Biochemist: The starting design is an antibody Fv against a DUF1659 domain-containing protein from Lactobacillus iners.

The target is MKMKTKTVSQKVEYIFINPKYDEGEKVFTFKNLKPDADYASVVNVGKAIAKLHKGDSFKNATLIQSNEIIAE

The Fv is VH: QVQLVQSGAEVKKPGASVKVSCKASGYSSIYTFMNWMRQAPGQGLEWMGWILPYNGNTKYADKFQGRVTFTLDTSISTAYMELSRLRSDDTAVYYCARGPGRALWRLVYWGQGTLVTVSS VL: DVVMTQSPLSLPVTLGQPASISCRSSQSLVNSKGKSRLHWYLQKPGQSPQLLIYKASNRDSGVPDRFSGSGSGTDFTLKISRVEAEDVGVYYCMQFLDDTITFGQGTKLEIK

How does it sit?

Structural biologist: Every structure and outcome here is a computed prediction, with nothing measured experimentally. Numbering runs sequentially along each chain, and binder residues carry a VH or VL prefix.

The Fv surrounds Pro19, in a target loop, with VH Phe33, VH Trp50, VH Leu104, VL Phe96 and VL Asp99. It makes polar contacts with the target's acidic Asp22, Glu23 and Glu25, while VH also reaches strand residues Ile17 and Ser57 to Lys59.

Biochemist: What does VH Leu52→Phe do in CDR-H2?

Structural biologist: It is predicted to be neutral. Leucine only grazes target Ile17 and Ser57, whereas phenylalanine rests against Ile17. That closer hydrophobic contact brings no clear advantage, so the starting design remains the current lead.

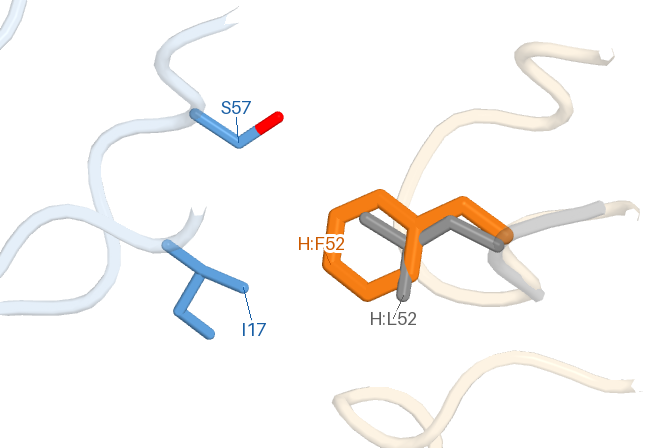
VH Leu52→Phe, with the old side chain gray, the new one orange, and target Ile17 and Ser57 blue. Each close-up shows one of several predicted models, with close polar atoms joined by dashes; the text counts only contacts that most of the models share.

Biochemist: And VH Arg102→His, in CDR-H3?

Structural biologist: Affinity is expected to stay about the same. Arginine lies against target Ile17 and Gly24 and forms a salt bridge with Glu25. Histidine trades that bridge for hydrogen bonds to Glu25 and Lys59, which may compensate. Arginine stays.

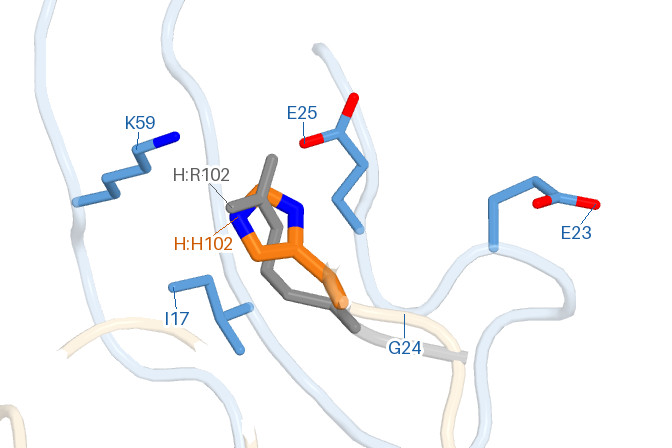
VH Arg102→His beside target Ile17, Gly24, Glu25 and Lys59.

Biochemist: How about VL Phe96→Ala, in CDR-L3?

Structural biologist: This candidate is predicted to be neutral and is not kept. The ring's contact with target Pro19 disappears. Elsewhere, VH Tyr54 shifts from target Ser57 to Lys59, and VH Asn57 gains a hydrogen bond to target Ser57, perhaps offsetting the loss.

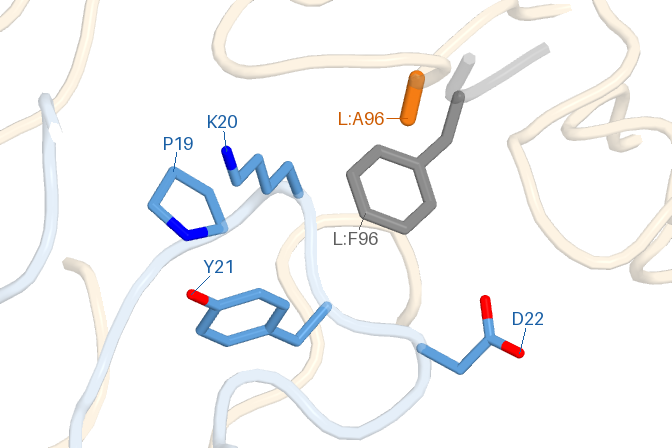
VL Phe96→Ala with target Pro19 through Asp22.

Biochemist: What happens with VH Phe33→Met, in CDR-H1?

Structural biologist: The prediction is neutral, so phenylalanine remains. It touches both target Ile17 and Pro19, while methionine reaches only Pro19. VH Arg102 also loses its packing, but new hydrogen bonds from VH Tyr54 and VH Asn57 may balance things.

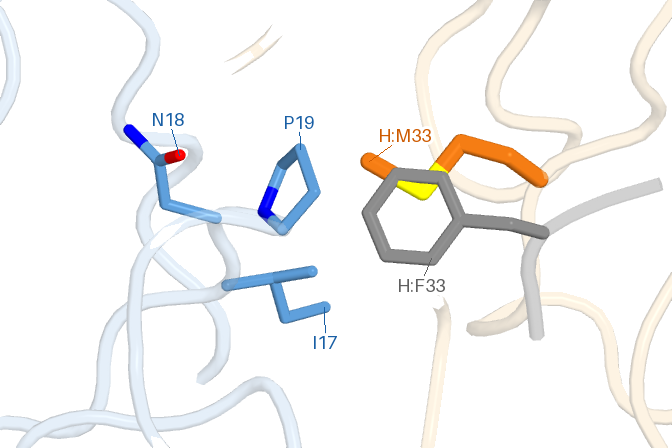
VH Phe33→Met near target Ile17, Asn18 and Pro19.

Biochemist: And VH Asn55→Pro, in CDR-H2?

Structural biologist: That is expected to reduce affinity and is dropped. Asparagine hydrogen-bonds to target Ser57. Proline has no polar side chain and restricts the backbone, either of which could matter, but its placement is too uncertain to tell.

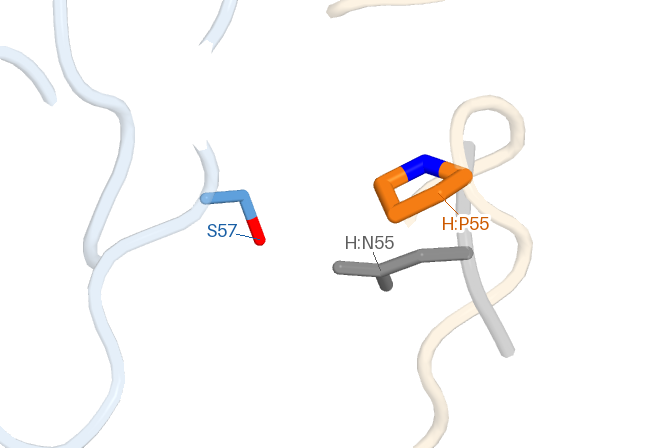
VH Asn55→Pro and target Ser57.

Biochemist: What about VL Phe96→Ile?

Structural biologist: It is predicted to be beneficial, and this candidate becomes the current lead. Isoleucine merely brushes target Pro19, where the ring sits against it. Meanwhile VL Arg37 gains a hydrogen bond to the Pro19 backbone, and VH Tyr54 and VH Asn57 rearrange much as with alanine. A medium-sized side chain may let the target loop settle while filling space that alanine leaves empty.

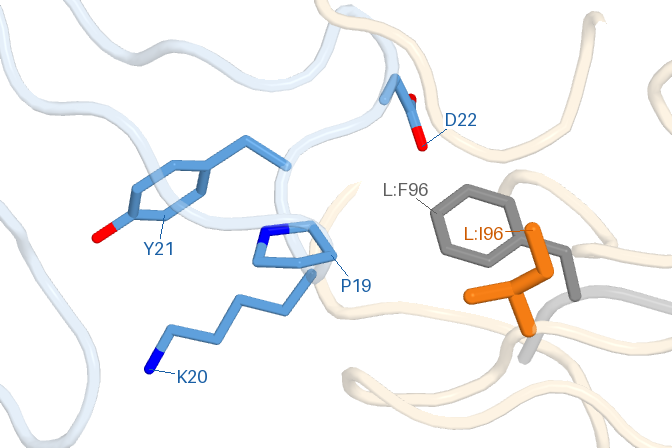
VL Phe96→Ile with target Pro19 through Asp22.

Biochemist: On that background, how does VH Arg102→Ala fare?

Structural biologist: The mutation is expected to enhance affinity and is carried forward. Alanine stays against target Gly24 and Glu25, giving up the salt bridge and the Ile17 contact. Possibly, confining a long, positively charged side chain near target Lys59 costs more than the bridge repays.

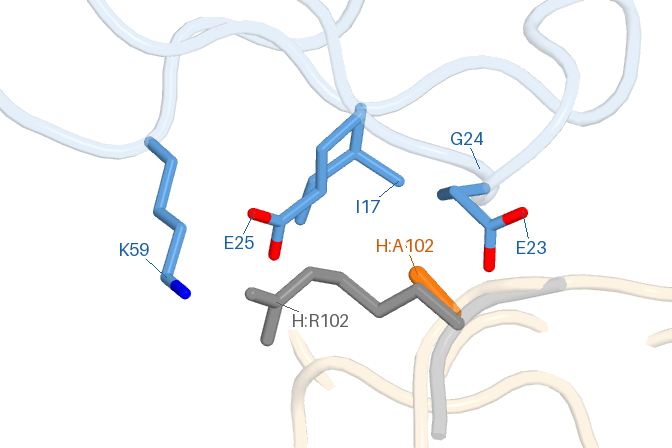
VH Arg102→Ala beside target Ile17, Gly24, Glu25 and Lys59.

Biochemist: And VH Tyr54→Asn, in CDR-H2?

Structural biologist: Predicted to be neutral, it leaves the current lead unchanged. Tyrosine lies against target Phe58 and Lys59 and hydrogen-bonds to the Phe58 backbone, while asparagine only skims Ser57 and Phe58. The tyrosine's contacts seem to offer little net benefit.

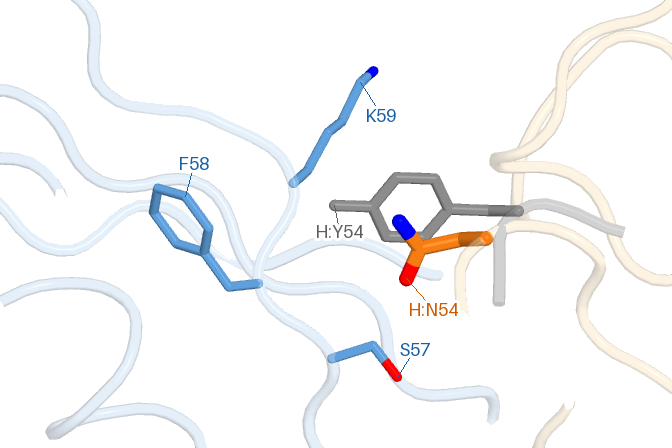
VH Tyr54→Asn near target Ser57, Phe58 and Lys59.

Biochemist: What does VL Asp99→Ala do in CDR-L3?

Structural biologist: It is predicted to be deleterious, so aspartate stays. Both residues sit against target Pro19, and the contacts don't explain the difference.

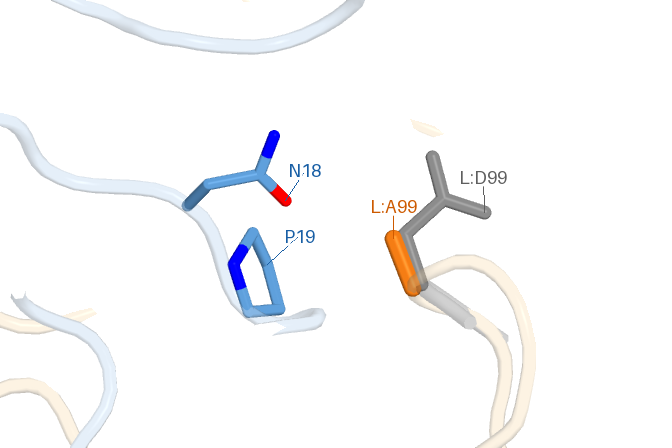
VL Asp99→Ala with target Asn18 and Pro19.

Biochemist: How about VH Trp105→Thr, in CDR-H3?

Structural biologist: Reduced affinity is expected, and tryptophan is retained. Its indole NH can donate a hydrogen bond, and it makes one to the backbone of target Asp22. Threonine hardly reaches that residue and is probably too short to replace the bond.

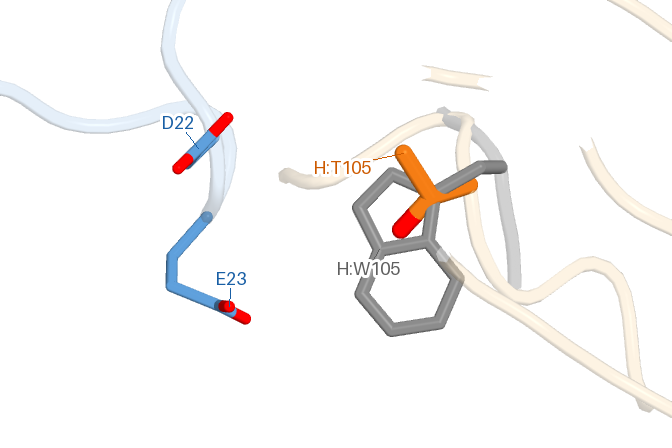
VH Trp105→Thr beside target Asp22 and Glu23.

Biochemist: And VH Tyr54→Leu?

Structural biologist: This mutation is predicted to be beneficial and joins the current lead. Leucine gives up tyrosine's hydrogen bond and close packing, only lightly touching target Ile17, Ser57, Phe58 and Lys59. As with asparagine, VL Lys55 loses contact with target Asp22. The contacts don't account for the gain, though a compact nonpolar residue may suit the surface near Ile17.

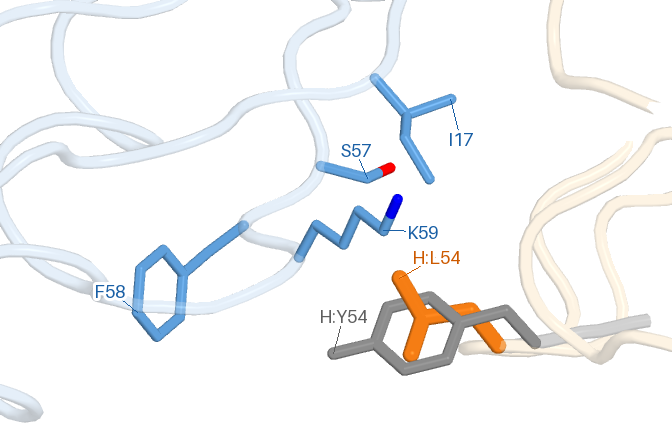
VH Tyr54→Leu near target Ile17 and Ser57 through Lys59.

Biochemist: What happens with VH Ala102→Lys?

Structural biologist: Lysine is expected to reduce affinity, so alanine stays. It adds contacts with target Ile17 and Lys59 and a salt bridge to Glu25, but brings its positive charge close to that of Lys59. Repulsion is a plausible cause, consistent with alanine also outranking arginine.

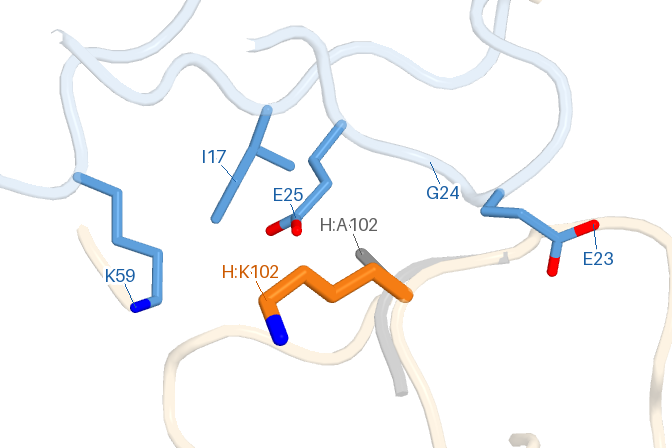
VH Ala102→Lys beside target Ile17, Gly24, Glu25 and Lys59.

Biochemist: And VH Tyr31→Phe, in CDR-H1?

Structural biologist: No real change in affinity is predicted, and tyrosine is kept. Either ring rests on target Ile17 and Lys59, suggesting that the hydroxyl contributes little.

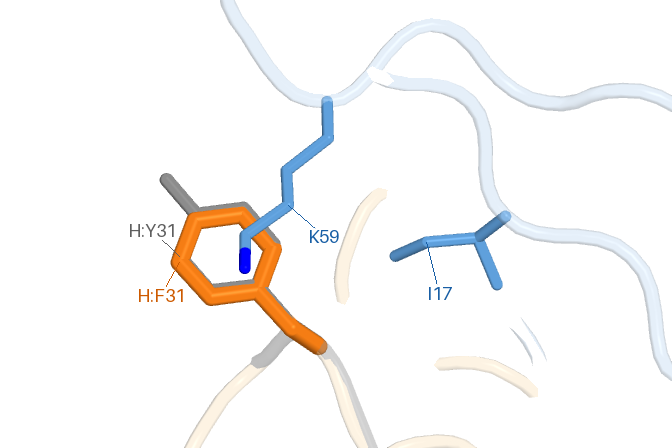
VH Tyr31→Phe with target Ile17 and Lys59.

Biochemist: What about VL Lys35→Ile, in CDR-L1?

Structural biologist: It is predicted to be neutral and is not adopted. Both side chains lean on target Asp22. Lysine makes no salt bridge there, which may be why its charge seems dispensable.

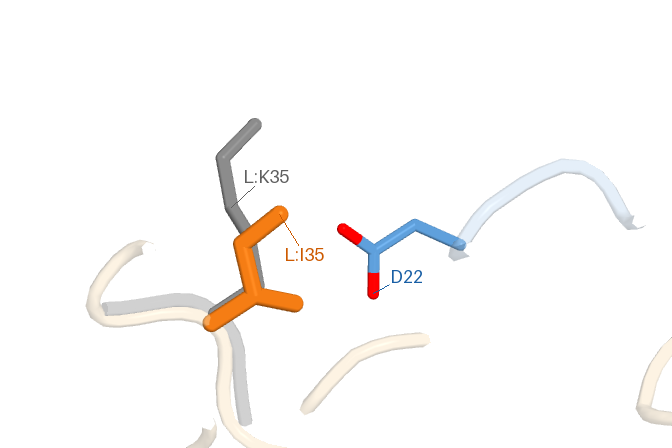
VL Lys35→Ile and target Asp22.

Biochemist: How does VH Leu52→Tyr fare?

Structural biologist: This candidate is predicted to be deleterious and is set aside. Tyrosine presses against target Ile17 and Ser57, which leucine only grazes, but VH Asn55 loses its hydrogen bond to Ser57, and VH Ala102 exchanges target Glu25 for Ile17. Since phenylalanine is predicted to be neutral, albeit in the starting design, the hydroxyl may be what disturbs the site.

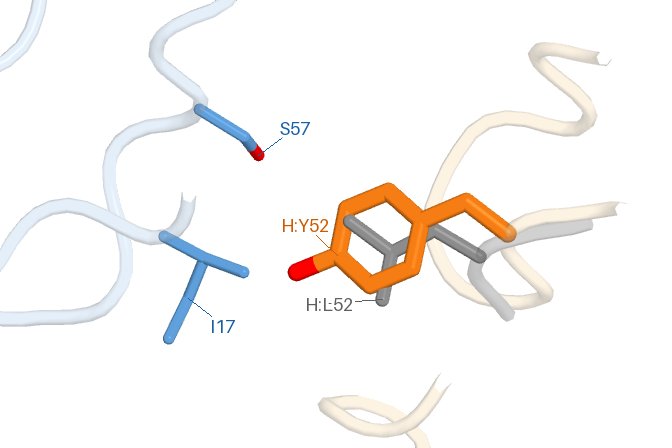
VH Leu52→Tyr near target Ile17 and Ser57.

Biochemist: And VL Asp98→Asn, in CDR-L3?

Structural biologist: Affinity is expected to hold steady, and aspartate remains. Both residues hydrogen-bond to target Lys20 backbone to backbone, an interaction that needs no side-chain charge.

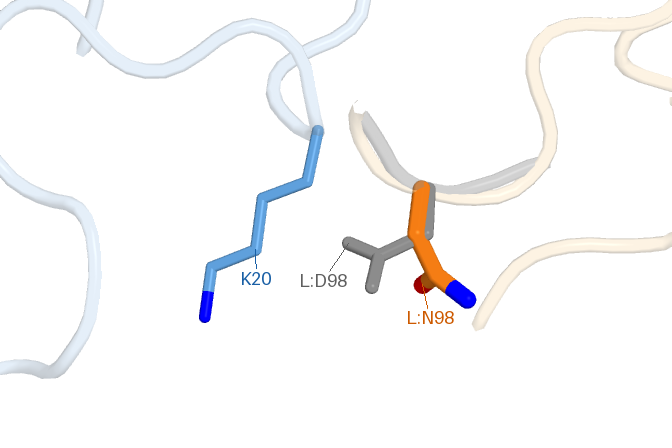
VL Asp98→Asn and target Lys20.

Biochemist: Which candidate comes out best overall?

Structural biologist: The one combining VL Phe96→Ile, VH Arg102→Ala and VH Tyr54→Leu. It is predicted to be far better than the start, with moderate confidence in the modelled interface.

Its sequence is VH: QVQLVQSGAEVKKPGASVKVSCKASGYSSIYTFMNWMRQAPGQGLEWMGWILPLNGNTKYADKFQGRVTFTLDTSISTAYMELSRLRSDDTAVYYCARGPGAALWRLVYWGQGTLVTVSS VL: DVVMTQSPLSLPVTLGQPASISCRSSQSLVNSKGKSRLHWYLQKPGQSPQLLIYKASNRDSGVPDRFSGSGSGTDFTLKISRVEAEDVGVYYCMQILDDTITFGQGTKLEIK

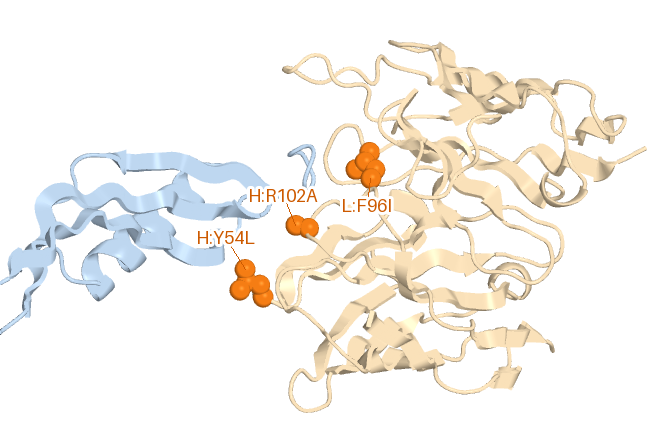
The whole final complex, with the target pale blue, the binder pale orange and the mutated side chains as orange spheres.

Biochemist: So what does this target want from a binder?

Structural biologist: The predictions favor a largely nonpolar cradle for target Ile17 and Pro19, built from VH Tyr31, VH Phe33, VH Trp50 and VH Leu104, with phenylalanine tolerated at VH 31 and methionine at VH 33. Around it, they favor keeping the hydrogen bonds of VH Asn55 and VH Trp105, along with VL Asp99. In the modelled complex, VL Asn31, VL Arg37 and VL Lys55 supply polar and positive partners for target Asp22 and Glu23, though no candidate tests them.

The predictions also favor medium aliphatic side chains at VL 96 and VH 54, and alanine at VH 102. They disfavor tyrosine at VH 52, proline at VH 55, threonine at VH 105, and a long, positive side chain at VH 102 near target Lys59, even when it offers a salt bridge.